A binder for the hydrogenase maturation factor HypA from the TACK group faces a mixed chemical problem. The site offers a strand edge that needs hydrogen-bond partners, greasy helical surfaces that favor burial, and charged side chains that are costly to strip of water. All structures and binding outcomes here are computed predictions, and none is measured in an assay.

Target sequence: MHELALVEGIISHVIDFARERKGHVVSFKVAIGEFAQFDKRLIRELLVELVKGTELEKSKMTVEIEKAETKCLYCNSKWGVNELLEPLSNDQKEMIHFLPELLNSFTKCPNCGKSDFEIEKGRSVRIAEVELNV

Starting 91-residue minibinder: HEAQETEEEVKKKGGTVRYKYVVEFTSYPGDRDWLEKLIKLMENYLEQLEEEEDEDEQQKQARDHVKKNLRKLKRELEVVDAEEEEEEEDN

Predicted complex (target, then binder):
């Protein structure tokens, strides 16, 4: 199952990250992108359950939703994904929710008109922060 | 699942070390339900474009991108179908 594998990977990575630096995890933050292709409620539930019995059990865990944002590679302007979605048809919006990488197939950078932009934030689930006691 | 490490050390004065942007995970569901729904959406979109006699450059690019992705998704669905048939035969 996709969310289980993700959460196991998150937990494993935080633990390995701390071990490589010979530290102990004080806190870590998981940022779930609003366009991440995972069930956000299930991720939270699995994180709470699966940290039990691990080195992370007593650490402070924070889970937040990350708003999606694009960056134009040509002019460096930044745009919210929802702003770029607004003029699109419902079918295009729905396709983008299923496959966010289609965004620059249907729209252009509002500042310079080029299609050379990408989703910089909000596409992924991230270990946004780890605090170690070394 | 696709994982990409992007990390930046941000040191905090006094006591602990804080790191940001440690790693990110990007994925697609890729199961039958996701594939069938997305394929149907793409087919409907392409059908609507065929009803229009003229396309501007943006529409042509969008059509080509959707067609390319549709071929890939249909191949993925064929793999899912074959795997399910093998499982039913092994019962």
């Amino acid at each position: 199952m996709h969310e289980l594998a993700l959460v196991e990977g998150i937990i494993s990575h935080v633990i390995d990250f701390a071990r490589e630096r010979k530290g102990h995890v004080v806190s870590f933050k998981v940022a779930i992108g609003e366009f991440a292709q995972f069930d956000k409620r299930l991720i939270r539930e699995l994180l709470v359950e699966l940290v039990k019995g691990t080195e992370l059990e007593k650490s402070k865990m924070t889970v937040e939703i990350e708003k999606a944002e694009t960056k134009c590679l040509y002019c460096n302007s930044k745009w919210g994904v929802n702003e770029l979605l607004e003029p699109l048809s419902n079918d295009q919006k729905e396709m983008i929710h299923f496959l966010p990488e289609l965004l620059n197939s249907f729209t252009k950078c509002p500042n310079c008109g080029k299609s050379d932009f990408e989703i910089e934030k909000g596409r992924s689930v991230r270990i946004a922060e780890v605090e170690l006691n070394v | 699942h696709e994982a990409q490490e992007t990390e930046e050390e941000v040191k905090k004065k006094g006591g602990t070390v804080r790191y940001k942007y440690v790693v990110e995970f990007t994925s697609y569901p890729g199961d039958r339900d996701w594939l069938e729904k997305l394929i149907k959406l793409m087919e409907n979109y392409l059908e609507q474009l065929e009803e229009e006699e003229d396309e501007d450059e943006q529409q042509k690019q969008a059509r080509d991108h959707v067609k390319k992705n549709l071929r890939k998704l249909k191949r993925e669905l064929e793999v899912v179908d074959a795997e399910e048939e093998e499982e039913e035969e092994d019962n």

The binder lays its second and third strands along target residues 123–134 and sets two helices against the target's 91–108 region. Substitutions are always in the binder. Each mutant is built on and compared with the reference, the best design so far.

## Mutant 1

In your view, does Lys20Arg/Phe25Tyr/Asn69Tyr make the binder stick better to the target?

Result: Yes, predicted binding improves, and this mutant becomes the reference. On the second helix, Asn69 only grazes target Leu99 and Leu102, whereas Tyr69 rests against both, plausibly burying more greasy surface. Tyr25, on the third strand, keeps phenylalanine's contacts with target Leu6, Ile10 and Ile127. Arg20, on the second strand, meets target Glu129 more lightly than lysine does. No single substitution can be credited.

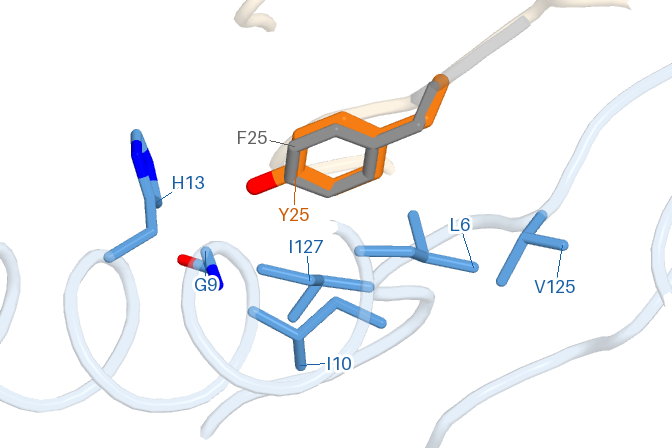
Phe25Tyr near target Leu6, Ile10 and Ile127, with the old side chain gray, the new one orange and target residues blue. Only one of the repeated predictions is pictured each time, with dashes for its possible hydrogen bonds; only those that persist from model to model count as bonds in the text.

## Mutant 2

Suppose someone swaps in Tyr25Phe/Thr26Asp. Is that an upgrade for binding?

Result: No, a predicted downgrade. Phe25 preserves the hydrophobic contacts, but its strand neighbor Asp26 gives up threonine's hydrogen bond to target Ser124 and its close fit against target Arg123. Binder Ser27 also loses its backbone hydrogen bond to Arg123. Aspartate is the likelier cause, despite the positive charge nearby.

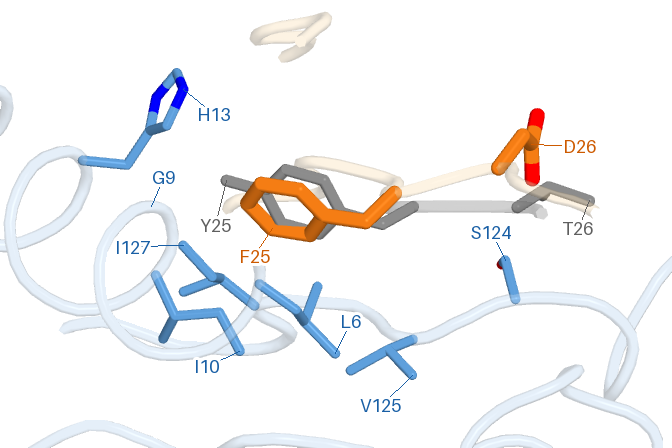
Tyr25Phe/Thr26Asp near target Leu6, Ile10, Ser124 and Ile127.

## Mutant 3

Gly15Ala/Tyr25Arg/Met42Gln: keep or toss, binding-wise?

Result: Toss; predicted binding is far worse. No reliable bound structure emerges, so the new contacts are unknown. In the reference, loop residue Gly15 bonds to the backbone of target Val134, Tyr25 covers hydrophobic side chains, and Met42 on the first helix meets target Leu102. Polar replacements at the two greasy sites may be costly.

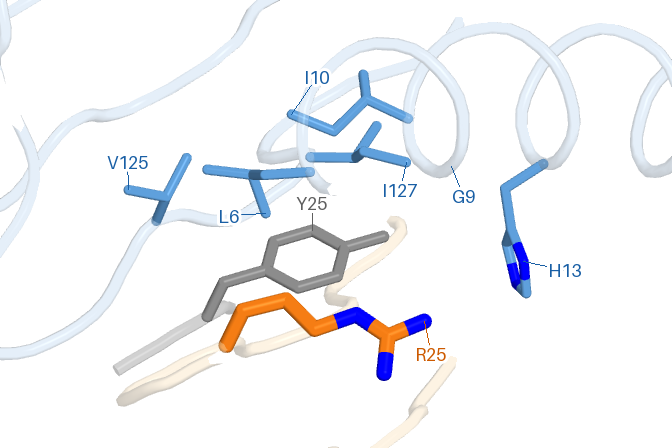
Tyr25Arg with target Leu6, Ile10 and Ile127.

## Mutant 4

Which tag fits Glu7Pro/Arg18Phe/Pro29Ser: better, worse or tie?

Result: Worse, by a large predicted margin. Pro7 forfeits the salt bridge to target Arg21 and may distort the first strand, since proline lacks a backbone NH. On the second strand, Phe18 touches target Glu131 but cannot reproduce arginine's salt bridges to it and Glu129. Ser29 loses a faint loop contact with target Gln37, and nearby binder Thr26 and Ser27 lose contacts too.

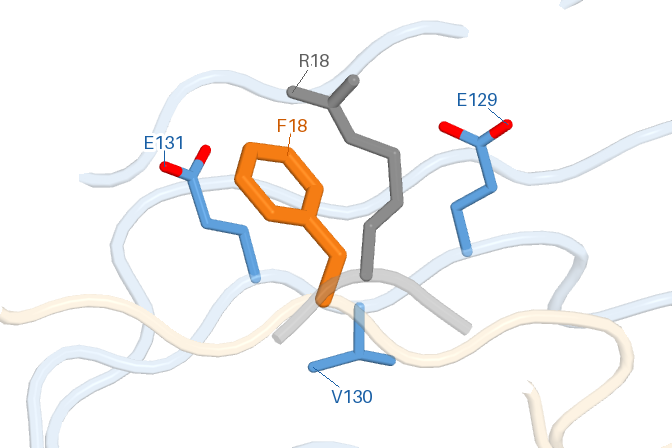
Arg18Phe beside target Glu129 and Glu131.

## Mutant 5

Does Val23Phe/Met42Arg make this a better binder?

Result: No, the prediction is a far worse one. On the third strand, Phe23 keeps valine's contacts with target His13 and Ile127. Arg42 leaves target Leu102 for Leu99 and forms a salt bridge with target Glu101, while binder Thr26 and Ser27 lose their hold on target Arg123. Either the extra bulk or a charge among leucines could be shifting the fit.

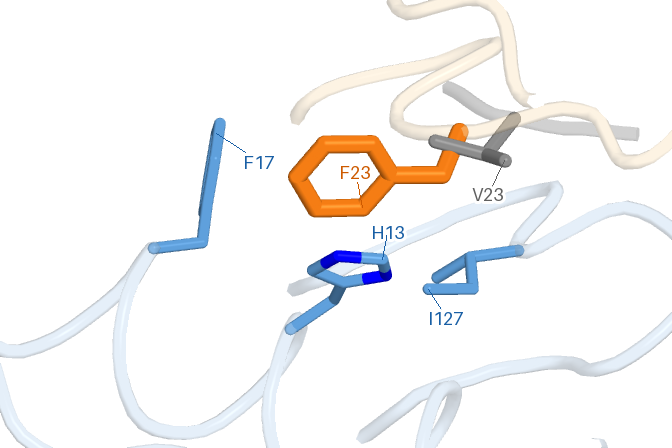
Val23Phe near target His13, Phe17 and Ile127.

## Mutant 6

Would you expect Arg18Asn/Tyr45Phe to strengthen binding?

Result: No, predicted binding stays roughly where it is, and the reference stands. On the first helix, Phe45 meets target Gln92, Met95 and Phe106 just as tyrosine does, suggesting the hydroxyl adds little. Asn18 touches target Glu131 without arginine's salt bridges, so their loss alone seems unlikely to explain mutant 4.

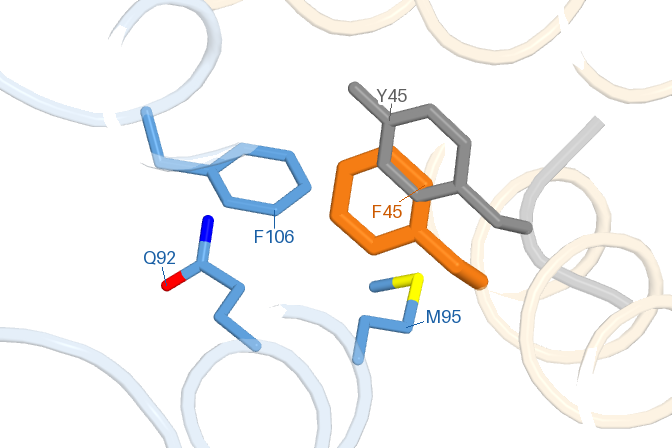
Tyr45Phe with target Gln92, Met95 and Phe106.

## Mutant 7

Would swapping in Glu7Asp/Leu41Phe/Tyr45Lys be an upgrade?

Result: No, a large predicted downgrade, with no dependable bound arrangement to inspect. Asp7 shortens the side chain that pairs with target Arg21. On the first helix, Phe41 adds bulk where leucine fits against target Glu94, Met95 and Phe98, and Lys45 puts a charge where a ring meets Met95 and Phe106. Any of these could contribute.

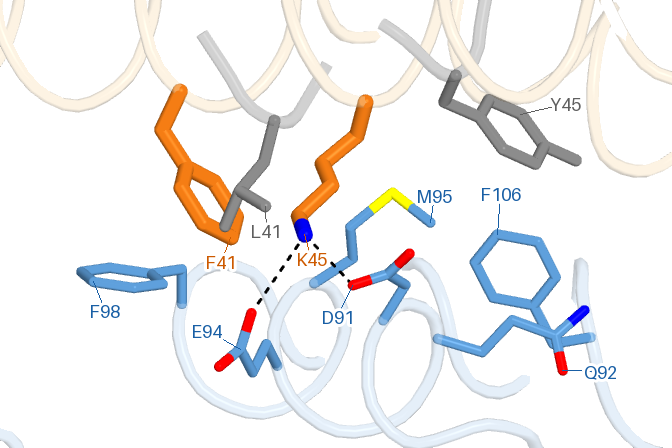
Leu41Phe/Tyr45Lys with target Glu94, Met95, Phe98 and Phe106.

## Mutant 8

For binding, is His1Gln/Thr16Ile/Tyr25Phe one to keep or toss?

Result: Either; predicted binding is about the same, so the reference stays. Neither residue at position 1 holds the target steadily. On the second strand, Ile16 loses threonine's hydrogen bond to target Glu131 and only skims Leu132 and Asn133. Phe25 still covers target Leu6 and Ile10. Its tolerance here strengthens the case against Asp26 in mutant 2.

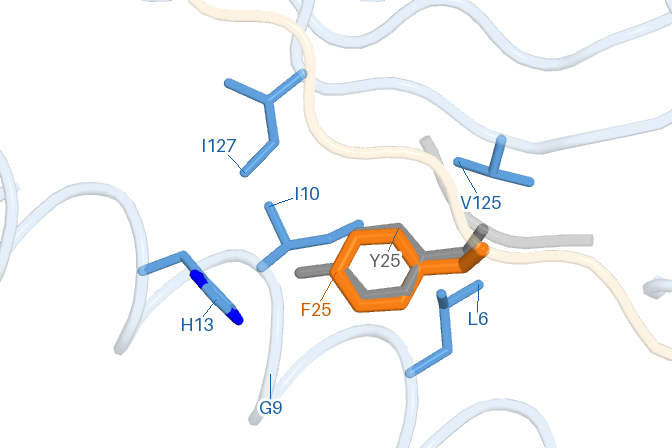
Tyr25Phe among target Leu6, Ile10 and His13.

## Mutant 9

Is Trp34Gln/Lys37Arg best tagged better, worse or tie?

Result: Better in the prediction, and this mutant becomes the reference. Both positions lie on the first helix. Gln34 still touches target Phe98, though without tryptophan's hydrogen bond to its backbone. Arg37 trades lysine's contact with Phe98 for a salt bridge to target Glu94. That pairing is a plausible source of the gain, but neither substitution is tested alone.

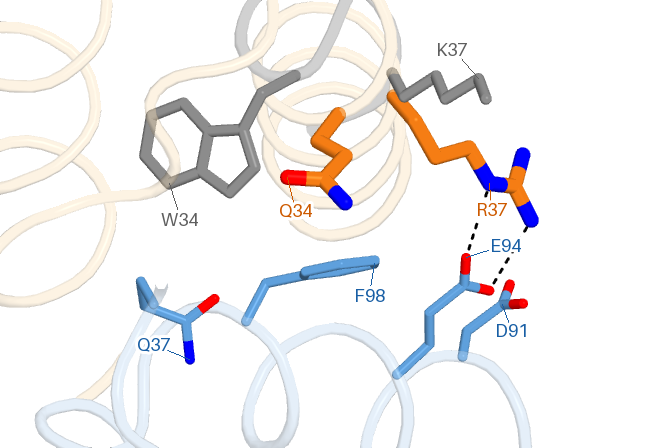
Trp34Gln/Lys37Arg near target Glu94 and Phe98.

## Mutant 10

Does Arg18Lys/Tyr25Phe make a better binder?

Result: No, it is predicted to be little different, and the reference is retained. Lys18 keeps the charge but loses the salt bridge to target Glu131, again suggesting that this pairing is dispensable. Phe25 matches tyrosine's contacts with target Leu6, Ile10 and Ile127, so the ring appears to matter more than its hydroxyl.

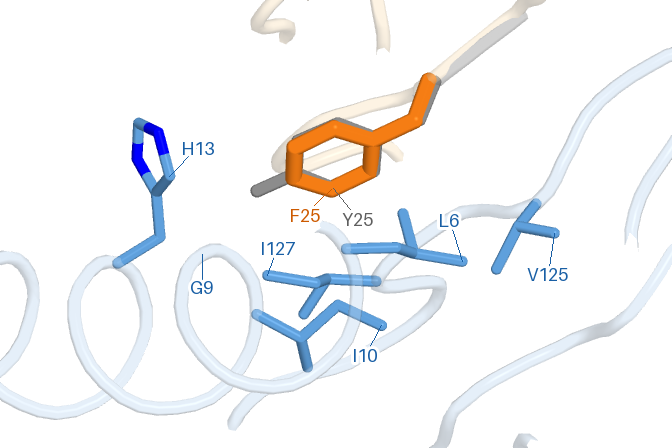
Tyr25Phe beside target Leu6, Ile10 and Ile127.

## Mutant 11

Do you think Val17Leu/Ser27Arg/Gln58Phe helps the binder stick?

Result: No, it makes predicted binding worse. On the second helix, Gln58 hydrogen-bonds to target Lys108, Ser115 and the backbone of Asn104, Ser105 and Thr107. Phe58 lies against much of this patch but cannot make those bonds, a likely cost. Leu17 on the second strand adds contact with target Val134, and loop residue Arg27 reaches target His2 and Gln37, without a net benefit.

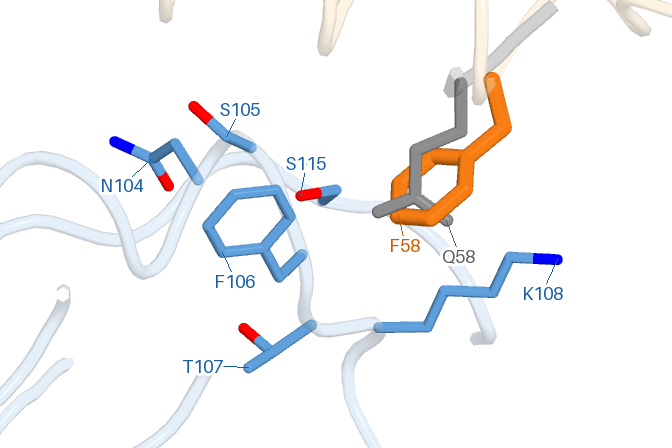
Gln58Phe near target Asn104, Ser105, Thr107, Lys108 and Ser115.

## Mutant 12

Suppose the binder carries Val17Arg/Tyr19Leu/Tyr69Met. Is that an upgrade?

Result: No, a steep predicted downgrade. On the second strand, Tyr19 spans target Phe17, Arg21 and Leu132, but Leu19 reaches only Phe17. Met69 keeps target Leu99 and loses Glu101. Arg17 retains the backbone pairing with Leu132 and touches target Val134. Reduced coverage after removing the rings may contribute, although Arg17 cannot be excluded.

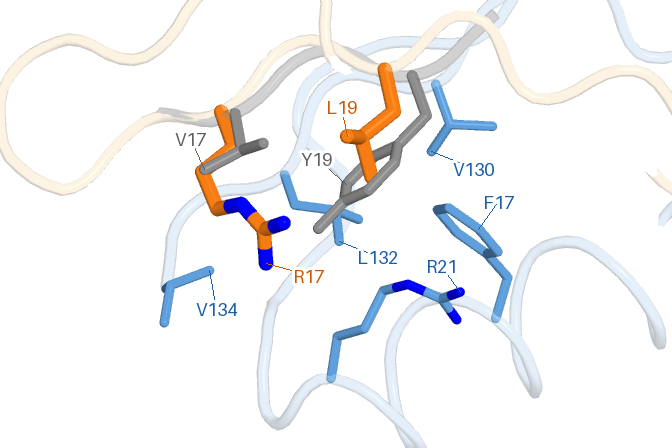
Val17Arg/Tyr19Leu with target Phe17, Arg21, Leu132 and Val134.

## Mutant 13

Thr16Ile/Tyr28Pro: keep or toss?

Result: Toss; predicted binding falls sharply. Ile16 again loses the hydrogen bond to target Glu131, but mutant 8 tolerates that, so suspicion falls on Pro28. In the loop after the third strand, it abandons tyrosine's contact with target Leu99 and touches target His2. Binder Tyr21 also loses its backbone bond to target Ala128, suggesting a wider disturbance.

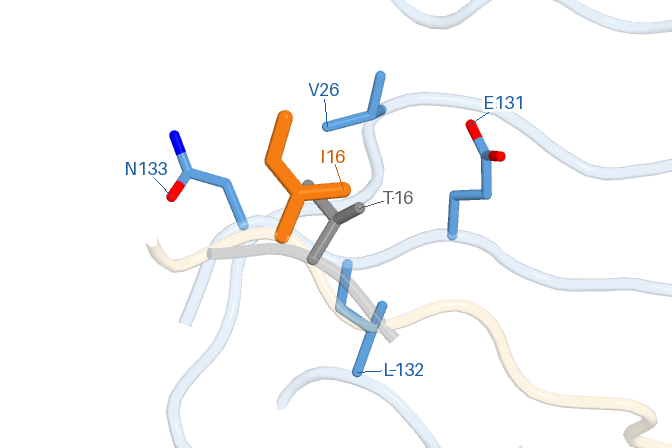
Thr16Ile near target Glu131, Leu132 and Asn133.

## Mutant 14

Better, worse or tie: which tag suits Val17Leu/Tyr28Pro?

Result: Worse, and greatly so in the prediction. Leu17 keeps its backbone pairing with target Leu132 and adds Val134. Pro28 again leaves target Leu99, this time for His2 and Phe38. Large losses with different accompanying substitutions point toward the proline, which removes a ring and restricts the loop's shape.

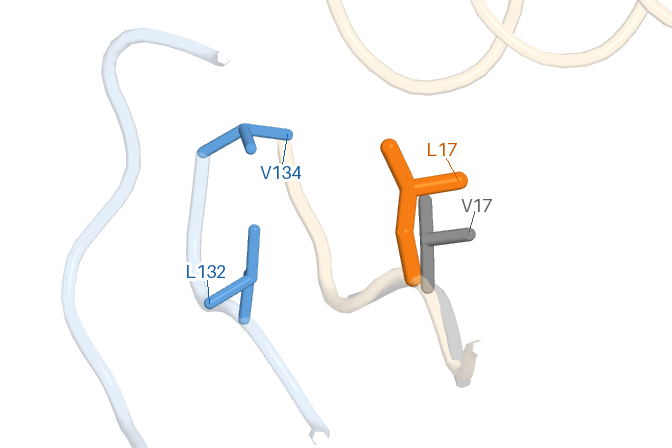
Val17Leu beside target Leu132 and Val134.

## Mutant 15

Is the binder any better with Glu7Asp/Tyr25Arg?

Result: No, it is predicted to be worse. Asp7 preserves both the salt bridge to target Arg21 and the contact with Phe17. Arg25 keeps the backbone bond to target Val125 and touches Leu6, but loses Ile10 and Ile127. A charged side chain probably suits this greasy patch poorly.

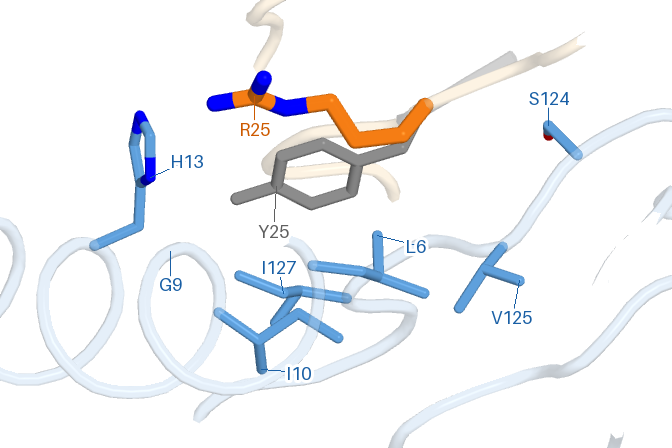
Tyr25Arg near target Leu6, Ile10, Val125 and Ile127.

## Mutant 16

Would you expect Val17Glu/Tyr25His/Glu76Lys to improve binding?

Result: No, predicted binding is much worse. His25, like arginine, keeps target Leu6 but loses Ile10 and Ile127, so a small polar ring seems insufficient. Glu17 stays paired with target Leu132 and touches Val134, while nearby binder Gly15 loses its backbone bond to Val134. Position 76 on the second helix makes no lasting target contact with either side chain. The substitutions' separate effects are unknown.

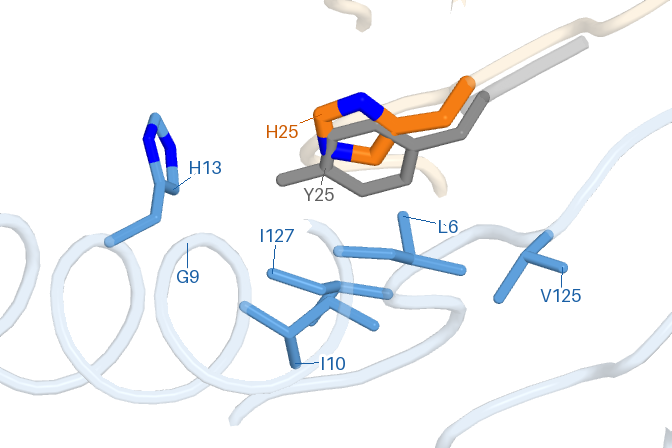
Tyr25His with target Leu6, Ile10 and Ile127.

## What the predictions favor

The best design overall is mutant 9, which carries Lys20Arg/Phe25Tyr/Trp34Gln/Lys37Arg/Asn69Tyr. It is predicted to bind better than the starting design, and its interface is modelled with confidence.

Final sequence: HEAQETEEEVKKKGGTVRYRYVVEYTSYPGDRDQLERLIKLMENYLEQLEEEEDEDEQQKQARDHVKKYLRKLKRELEVVDAEEEEEEEDN

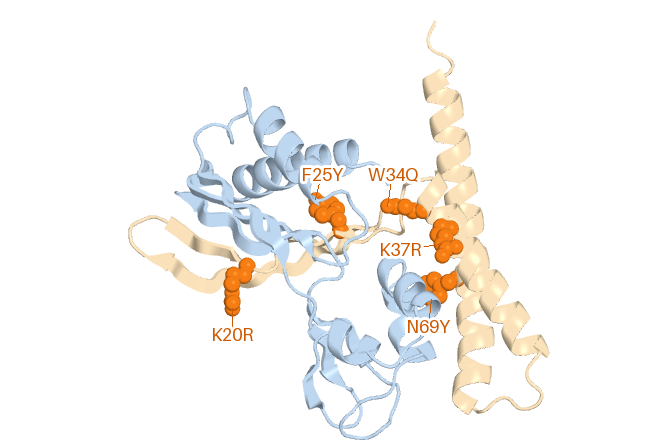
The whole final complex, with the target pale blue, the binder pale orange and side chains that differ from the start as orange spheres.

Because every mutant combines substitutions, preferences at single positions are inferences. The predictions favor continuous backbone pairing between binder residues 15–27 and the target's 123–134 edge. Along it, position 25 needs a large hydrophobic ring, tyrosine or phenylalanine, over target Leu6, Ile10 and Ile127. Tyr19 against target Phe17, Thr26 bonded to target Ser124, and Tyr28 against target Leu99 are worth retaining, as are the valines at 17 and 23. Positions 16 and 18 allow some variation.

On the binder's helices, the predictions favor hydrophobic Leu38, Leu41 and Met42, tyrosine or phenylalanine at 45, and Tyr69 to cover the target's Met95, Phe98, Leu99, Leu102 and Phe106 surface. Polar partners belong at its borders: Arg37 for target Glu94, and Gln58 for the backbone around target Ser105.

The substitutions to avoid, going by the predictions, are proline at 7 or 28, aspartate at 26, phenylalanine at 58, and charged or strongly polar side chains at 25, 42 or 45. A new contact or salt bridge is no assurance of better predicted binding when it comes with lost hydrophobic cover or disturbed backbone pairing.